The target was a type II toxin-antitoxin system PemK/MazF family toxin from a Marinimicrobia bacterium.

Target sequence: MNCNRWDVVLVKYPFTDPHTIKKRPALVLSTHSIGNNGYAIIMMITTSKATGRNYGDYQLKNWKEAGLLKPSTVKMRFATVNTDIIIKKIGQLQRKDISFLKDIITSFIAH

Starting binder sequence: MSDEEHVRRFARRLRREGGPEDFLSDLSPGFTTALLLRTLLELAPIRNRRRRRAIERLAREYARAARRRRRRR

All structures and outcomes described here were predicted by computation, and none was measured in an experiment.

## Isoleucine in place of Gly19

Isoleucine in place of the binder's Gly19 was predicted to be roughly neutral for binding. This loop glycine had only grazed target Arg77, whereas isoleucine packed against target Met44 and Ala79 and formed a backbone hydrogen bond with Phe78. The added contacts brought no clear benefit, perhaps because they came at the cost of glycine's conformational freedom. The starting design remained the template, the sequence on which the next mutation was made.

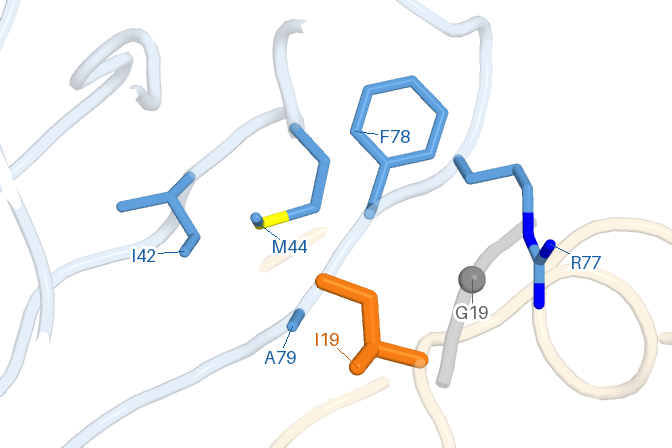
Isoleucine (orange) in place of Gly19 (gray), with target residues including Met44, Phe78 and Ala79 in blue. Only one of the repeated predictions is pictured each time, with dashes for its possible hydrogen bonds; the description keeps to bonds found in a majority of the models.

## Alanine in place of Glu17

With alanine in place of Glu17, in the same binder loop, predicted affinity was essentially unaltered. Glutamate had lain at the fringe of target Met76 and Arg77. Alanine made a backbone hydrogen bond with target Phe78, while the binder's Ser25 lost its packing on target Val81. The acidic side chain seemed dispensable, and the template was unchanged.

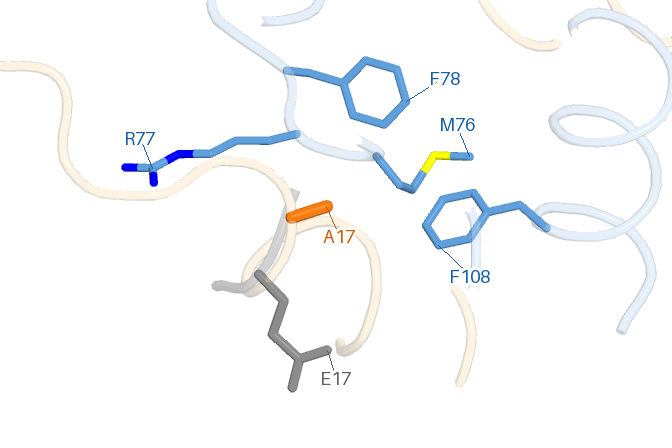
Alanine in place of Glu17, with target Met76, Arg77, Phe78 and Phe108.

## Tryptophan in place of Leu43

Tryptophan in place of Leu43, in the binder's second helix, was predicted to be strongly destabilizing for binding. Leucine had rested against target Arg5, Trp6 and Leu29, but the mutant could not be placed on the target with any confidence. The large, rigid indole probably needed more room than this site offered. The mutation was discarded.

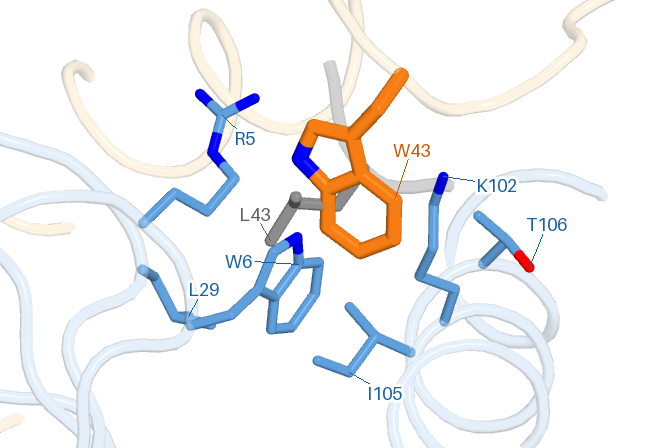
Tryptophan in place of Leu43, with target residues including Arg5, Trp6 and Leu29.

## Valine in place of Asp26

The binder carrying valine in place of Asp26 underperformed the template in predicted binding. This loop aspartate had both packed against and hydrogen-bonded to target Tyr39. Valine, whose side chain cannot accept a hydrogen bond, scarcely reached the tyrosine. Nearby, the binder's Leu24 lost its hold on target Pro14, Val81 and Asn82, although its Arg13 gained a hydrogen bond to the backbone of target Phe108. Aspartate, which appeared to help anchor the loop, was retained.

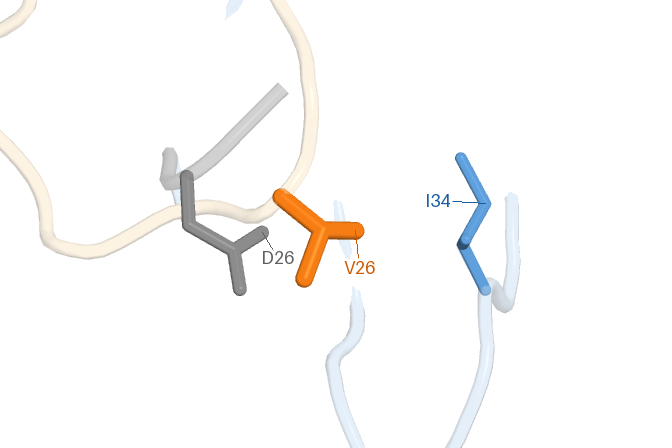
Valine in place of Asp26, with target Ile34 and the earlier binder superimposed on the new pose.

## Valine in place of Leu43

When valine was put in place of the binder's Leu43, predicted affinity rose. The shorter side chain kept the packing on target Arg5 and Trp6 but gave up Leu29, and the binder's Pro45 came to rest on target Lys102. Taken with the tryptophan mutant, this suggested a tight site where a compact hydrophobic residue let the end of the helix settle more closely. This mutant became the template.

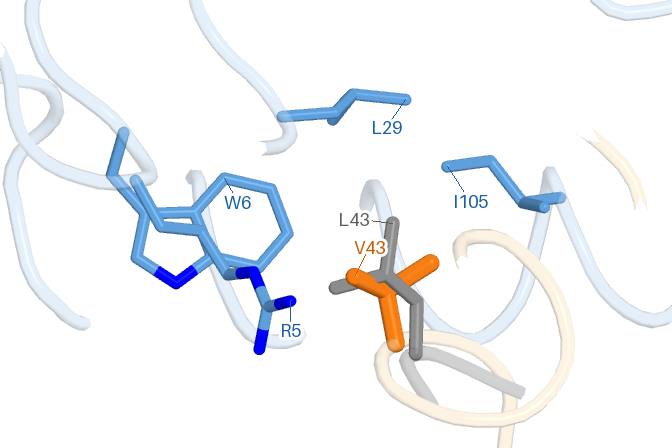
Valine in place of Leu43, with target Arg5, Trp6, Leu29 and Ile105.

## Serine in place of Asp22

Serine in place of Asp22, in the binder's strand, had an approximately neutral effect on predicted binding. Neither residue made a persistent contact with the target, so in this template removing the charge had little to disturb. Aspartate was kept.

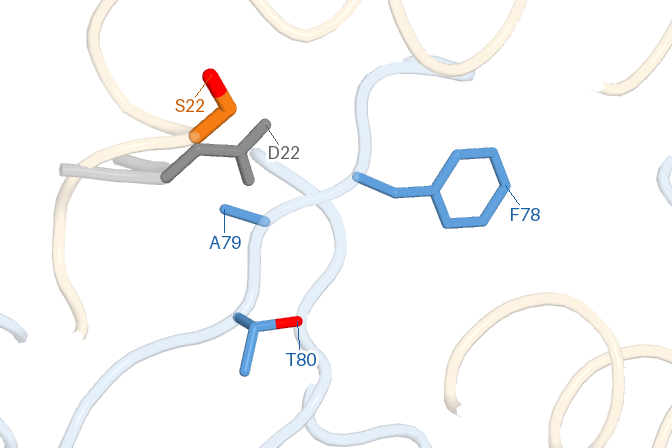
Serine in place of Asp22, with target Phe78, Ala79 and Thr80.

## Glutamine in place of Thr39

Predicted affinity was compromised by glutamine in place of Thr39, in the binder's second helix. Threonine had packed against target Leu29, Ser30 and Ile41 and hydrogen-bonded to Ser30. The longer glutamine bonded to target Arg5 instead, and exchanged Leu29 for His32. Among other shifts, the binder's Pro45 left target Lys102. A short hydroxyl-bearing side chain seemed a better match for this partly polar site, and the template kept it.

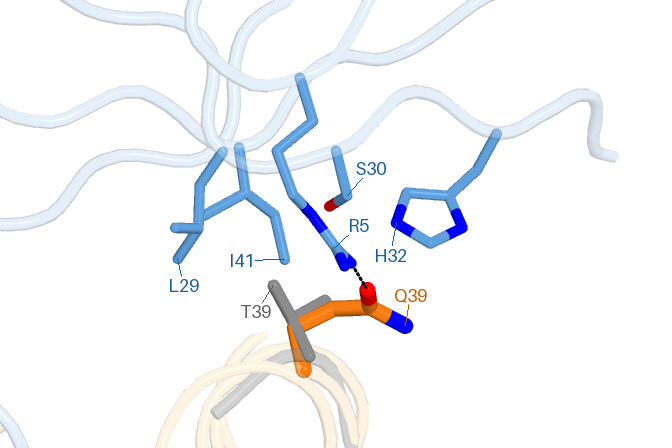
Glutamine in place of Thr39, with target Arg5, Leu29, Ser30, His32 and Ile41.

## Lysine in place of Ile55

Lysine in place of Ile55, in the binder's third helix, was computed to be severely destabilizing for binding. Isoleucine had only brushed target Ile109, and lysine found no lasting partner. Yet the binder's Ile46 lost its packing on Ile109, and its distant Leu24 and Ser25 lost contacts with target Asn82 and Thr80. So small a direct contact could hardly explain the result; Ile55 may have supported the binder's own hydrophobic core, where a charge would be costly. The mutant was set aside.

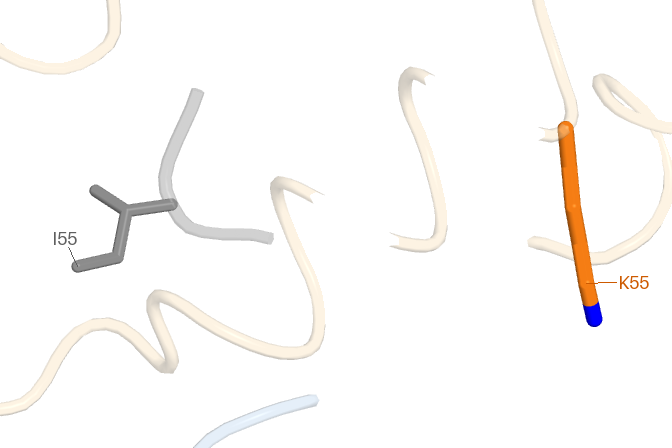
Lysine in place of Ile55, with the earlier binder superimposed on the new pose and no target residue near enough to show.

## Valine in place of Glu21

With valine in place of Glu21, in its strand, the binder outperformed the template in predicted binding. Glutamate had formed a salt bridge with target Arg77 and packed on Ala79, while valine made only glancing contact with Phe78.

The gains lay elsewhere. The binder's Pro20 formed a backbone hydrogen bond with target Phe78, its Arg13 bonded to the backbone of target His111, and its Leu14 moved from target Phe78 to Phe108. Its Leu24 gave up the backbone bond to target Asn82. Valine favors extended backbones and may have helped the strand and first helix seat differently, outweighing the lost salt bridge. This mutant, which also carried Val43, became the template.

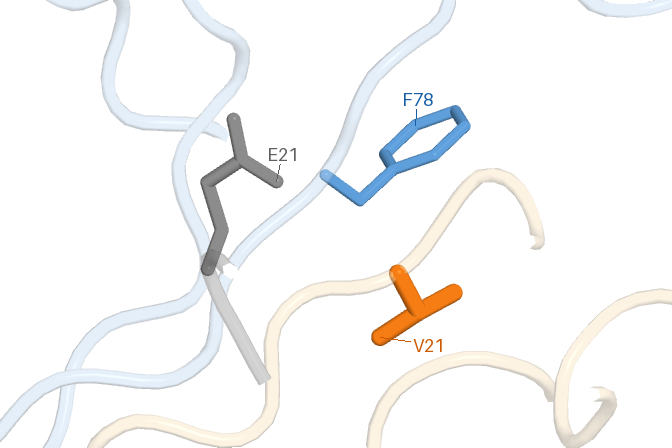
Valine in place of Glu21, with target Phe78 and the earlier binder superimposed on the new pose.

## Glutamine in place of Leu14

When glutamine was put in place of Leu14, in the binder's first helix, predicted affinity fell. Leucine had packed on target Phe108, whereas glutamine lay against Phe78. The binder's Pro20 lost its contacts with both rings' residues, and its His6 lost a hydrogen bond to the backbone of target Ile109. Despite some gains elsewhere, a polar amide was probably a poor substitute for leucine beside this aromatic surface. The template stood.

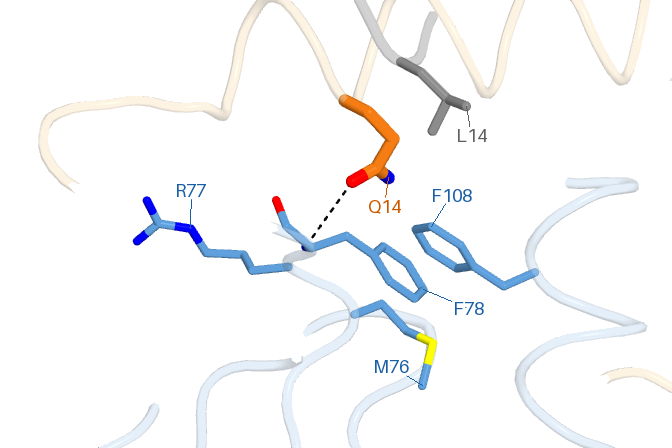
Glutamine in place of Leu14, with target Met76, Arg77, Phe78 and Phe108.

## Methionine in place of Phe23

Methionine in place of Phe23, in the binder's strand, was predicted to be unfavorable for binding. Phenylalanine had made only slight contact with target Thr80, and methionine made no consistent contact. However, the binder's Leu14 slipped from target Phe108 back to Phe78, and its Pro20 lost its hold on both. The rigid ring may have braced the strand from within the binder better than a flexible chain could. Phenylalanine was retained.

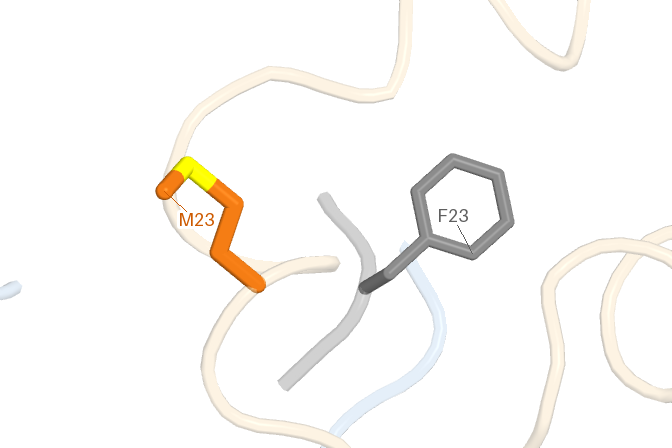
Methionine in place of Phe23, with the earlier binder superimposed on the new pose and no target residue near enough to show.

## Leucine in place of Gly18

Predicted affinity was badly compromised by leucine in place of the binder's Gly18. This loop glycine had no stable target contact, and leucine merely skimmed target Phe78. The binder's His6 lost its hydrogen bonds to the backbone of target Ile109 and Ala110, a loss that new contacts from binder Arg13, Leu14 and Arg51 evidently did not offset. Glycine may have allowed a turn that positioned the first helix. The mutation was not kept.

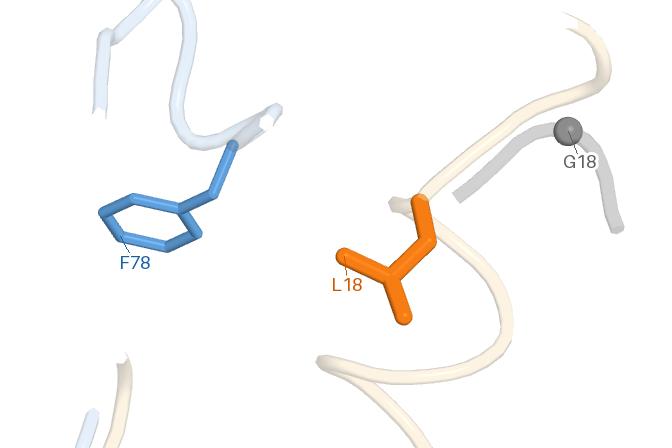
Leucine in place of Gly18, with target Phe78 and the earlier binder superimposed on the new pose.

## Isoleucine in place of Gly19, with Val21 and Val43

On the template carrying both valines, isoleucine in place of Gly19 was predicted to be strongly destabilizing for binding. Here glycine had no regular target partner, and isoleucine only grazed target Phe108, without its earlier packing on Met44 and Ala79. The binder's His6 and Arg13 lost their hydrogen bonds to the backbone of target Ile109 and His111, respectively. A mutation tolerated in the starting design had become costly, plausibly because the reseated loop left less freedom for a branched residue. Glycine stayed.

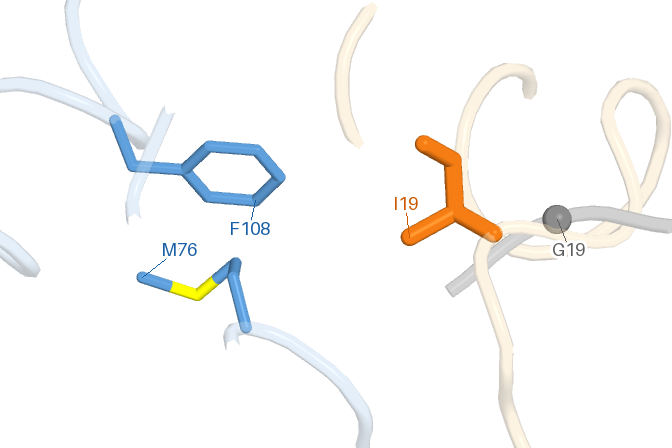
Isoleucine in place of Gly19, with target Met76 and Phe108.

## Tyrosine in place of Phe10

The binder carrying tyrosine in place of Phe10, in its first helix, fell far short of the template in predicted binding. Both rings packed on target Phe108 and Ile109, but in the mutant the binder's His6 lost its contacts with target Ile109 and Ala110. The added hydroxyl may have been hard to accommodate in a nonpolar site, displacing the helix even as the ring stayed in contact. The template was unchanged.

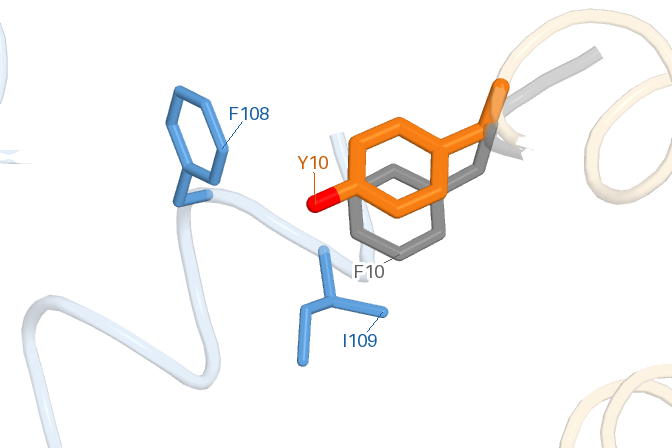
Tyrosine in place of Phe10, with target Phe108 and Ile109.

## Alanine in place of Leu27

When alanine was put in place of the binder's Leu27, predicted affinity declined. This loop leucine had spanned target Ile34 and Tyr39, while alanine reached only the tyrosine. The binder's Leu36 and Leu14 also lost their packing on target Ile41 and Phe108, respectively. A methyl group was probably too small to cover this hydrophobic patch, and leucine was retained.

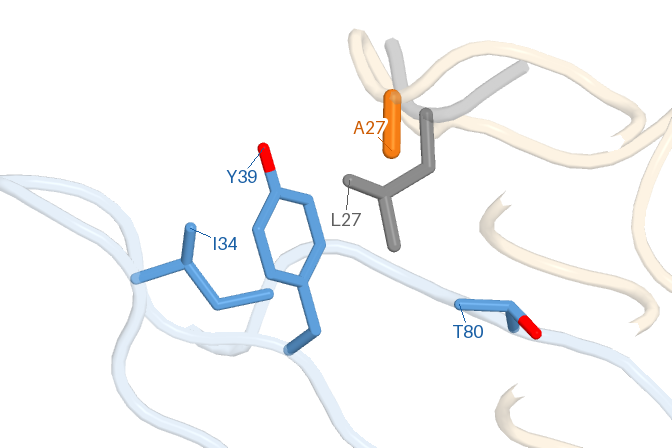
Alanine in place of Leu27, with target Ile34, Tyr39 and Thr80.

## Threonine in place of Leu36

Threonine in place of Leu36, in the binder's second helix, had an unfavorable effect on predicted binding. Leucine had bridged target Ile41 and Phe78; threonine kept only Phe78. The binder's His6 and Leu14 also lost contacts around target Phe108 to Ala110, although its strand gained some. The shorter, more polar side chain likely underfilled this nonpolar site. The mutant was dropped.

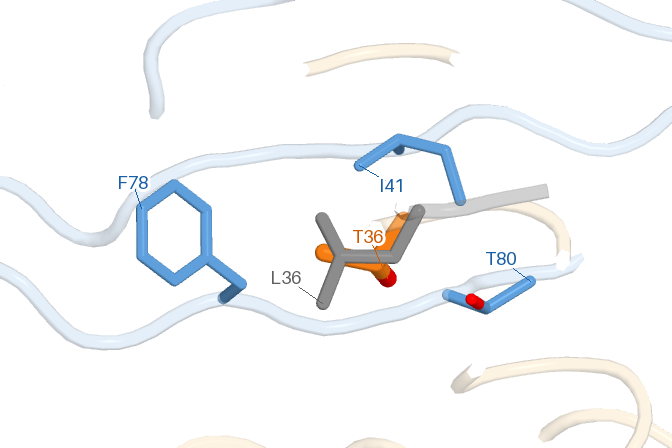
Threonine in place of Leu36, with target Ile41, Phe78 and Thr80.

## Threonine in place of Leu35

With threonine in place of Leu35, in the same binder helix, predicted affinity was severely compromised. Leucine had packed on target His32, and threonine touched both His32 and Ile41. Meanwhile the binder's Leu24 and Ser25 came away from target Val81, and its Leu14 from target Phe108. The local contacts did not account for the decline, which may have reflected lost hydrophobic bulk. Leucine was kept.

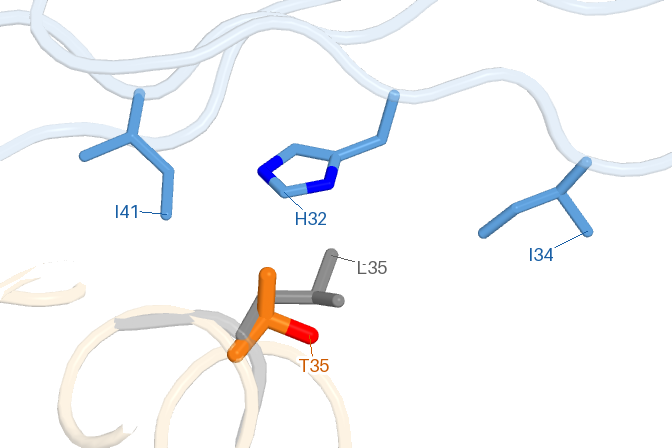
Threonine in place of Leu35, with target His32, Ile34 and Ile41.

## Isoleucine in place of Leu35

Isoleucine in place of the binder's Leu35 was predicted to be about neutral for binding. Like threonine, it kept leucine's contact with target His32 and added Ile41, which the binder's Leu36 relinquished. Since isoleucine and threonine both branch at the beta carbon, their different outcomes pointed to size and nonpolar character, rather than branching, as what mattered here. The template was left as it was.

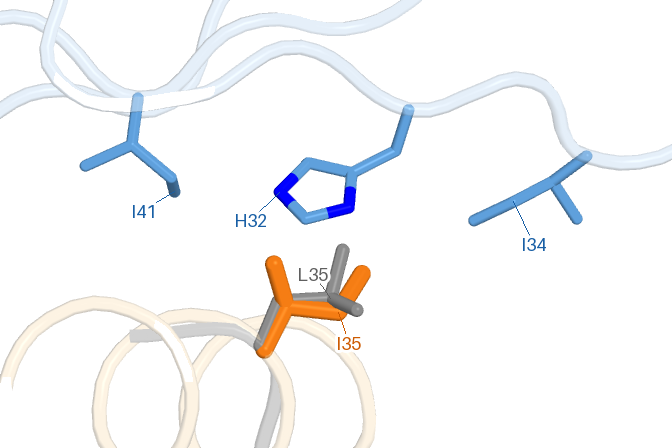
Isoleucine in place of Leu35, with target His32, Ile34 and Ile41.

## Glutamine in place of Ser25

The binder carrying glutamine in place of Ser25 underperformed the template in predicted binding. This loop serine had nestled against target Tyr39, Thr80 and Val81, with a backbone hydrogen bond to Thr80. Glutamine maintained none of these contacts. The binder's Phe23 and Leu24 found new partners, but its Pro20 lost target Phe78 and Phe108. The longer side chain probably could not fit where the backbones approached so closely, and serine was retained.

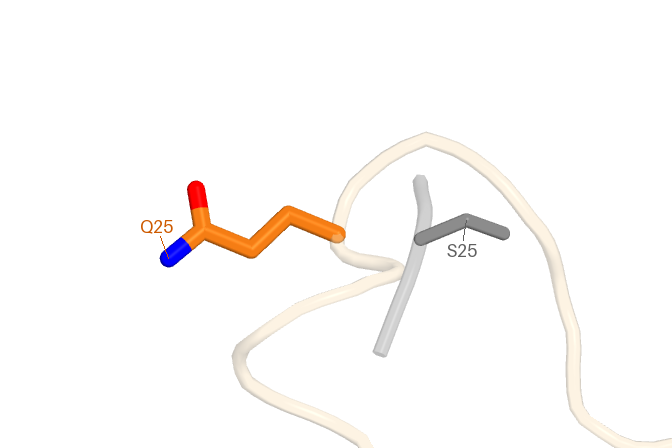
Glutamine in place of Ser25, with the earlier binder superimposed on the new pose and no target residue near enough to show.

## What the predictions favored

The best design carried valine in place of Glu21 and valine in place of Leu43. It was predicted to bind far better than the starting design, with a confidently modelled interface.

Final binder sequence: MSDEEHVRRFARRLRREGGPVDFLSDLSPGFTTALLLRTLLEVAPIRNRRRRRAIERLAREYARAARRRRRRR

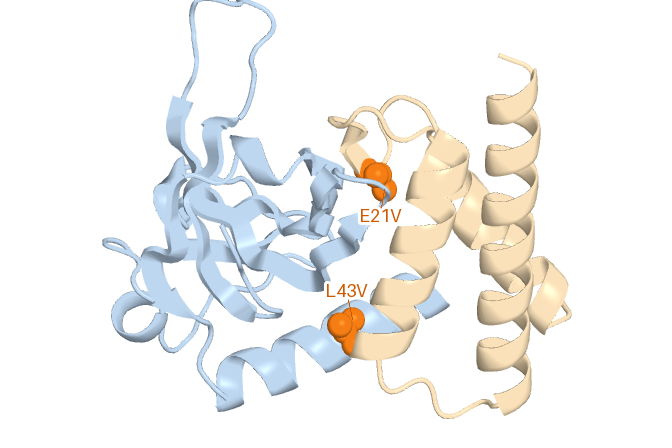
The final complex, with the target in pale blue, the binder in pale orange and the side chains that differ from the start as orange spheres.

The predictions favored nonpolar side chains over the target's hydrophobic surface. The binder's Phe10 and Leu14 covered target Phe108, and its Phe10, Leu40 and Ile46 met target Ile109. Binder Leu36 bridged target Ile41 and Phe78, and binder Leu27 spanned target Ile34 and Tyr39. Leucine or isoleucine suited binder position 35, against target His32, while compact valine suited position 43, beside target Arg5 and Trp6.

Polar contacts appeared to set the alignment. The binder's Pro20, Asp22, Leu24 and Ser25 paired through their backbone with target Phe78 and Thr80, with valine preferred to glutamate at binder position 21. Asp22, dispensable in an earlier template, now also engaged target Tyr13 and Arg77. The binder's His6 and Arg13 bonded to the backbone at the target's C-terminus, and its Asp26, Thr39 and Glu42 met target Tyr39, Ser30 and Arg5, respectively.

On the binder, the predictions argued against longer or bulkier side chains at positions 25, 39 and 43, added polarity at 10, 14, 35 and 36, and removing the carboxylate at 26 or the bulk at 27. They also favored preserving Gly18, Gly19, Phe23 and Ile55, which hardly touched the target in the final design but may have held the binder in the shape that the interface required.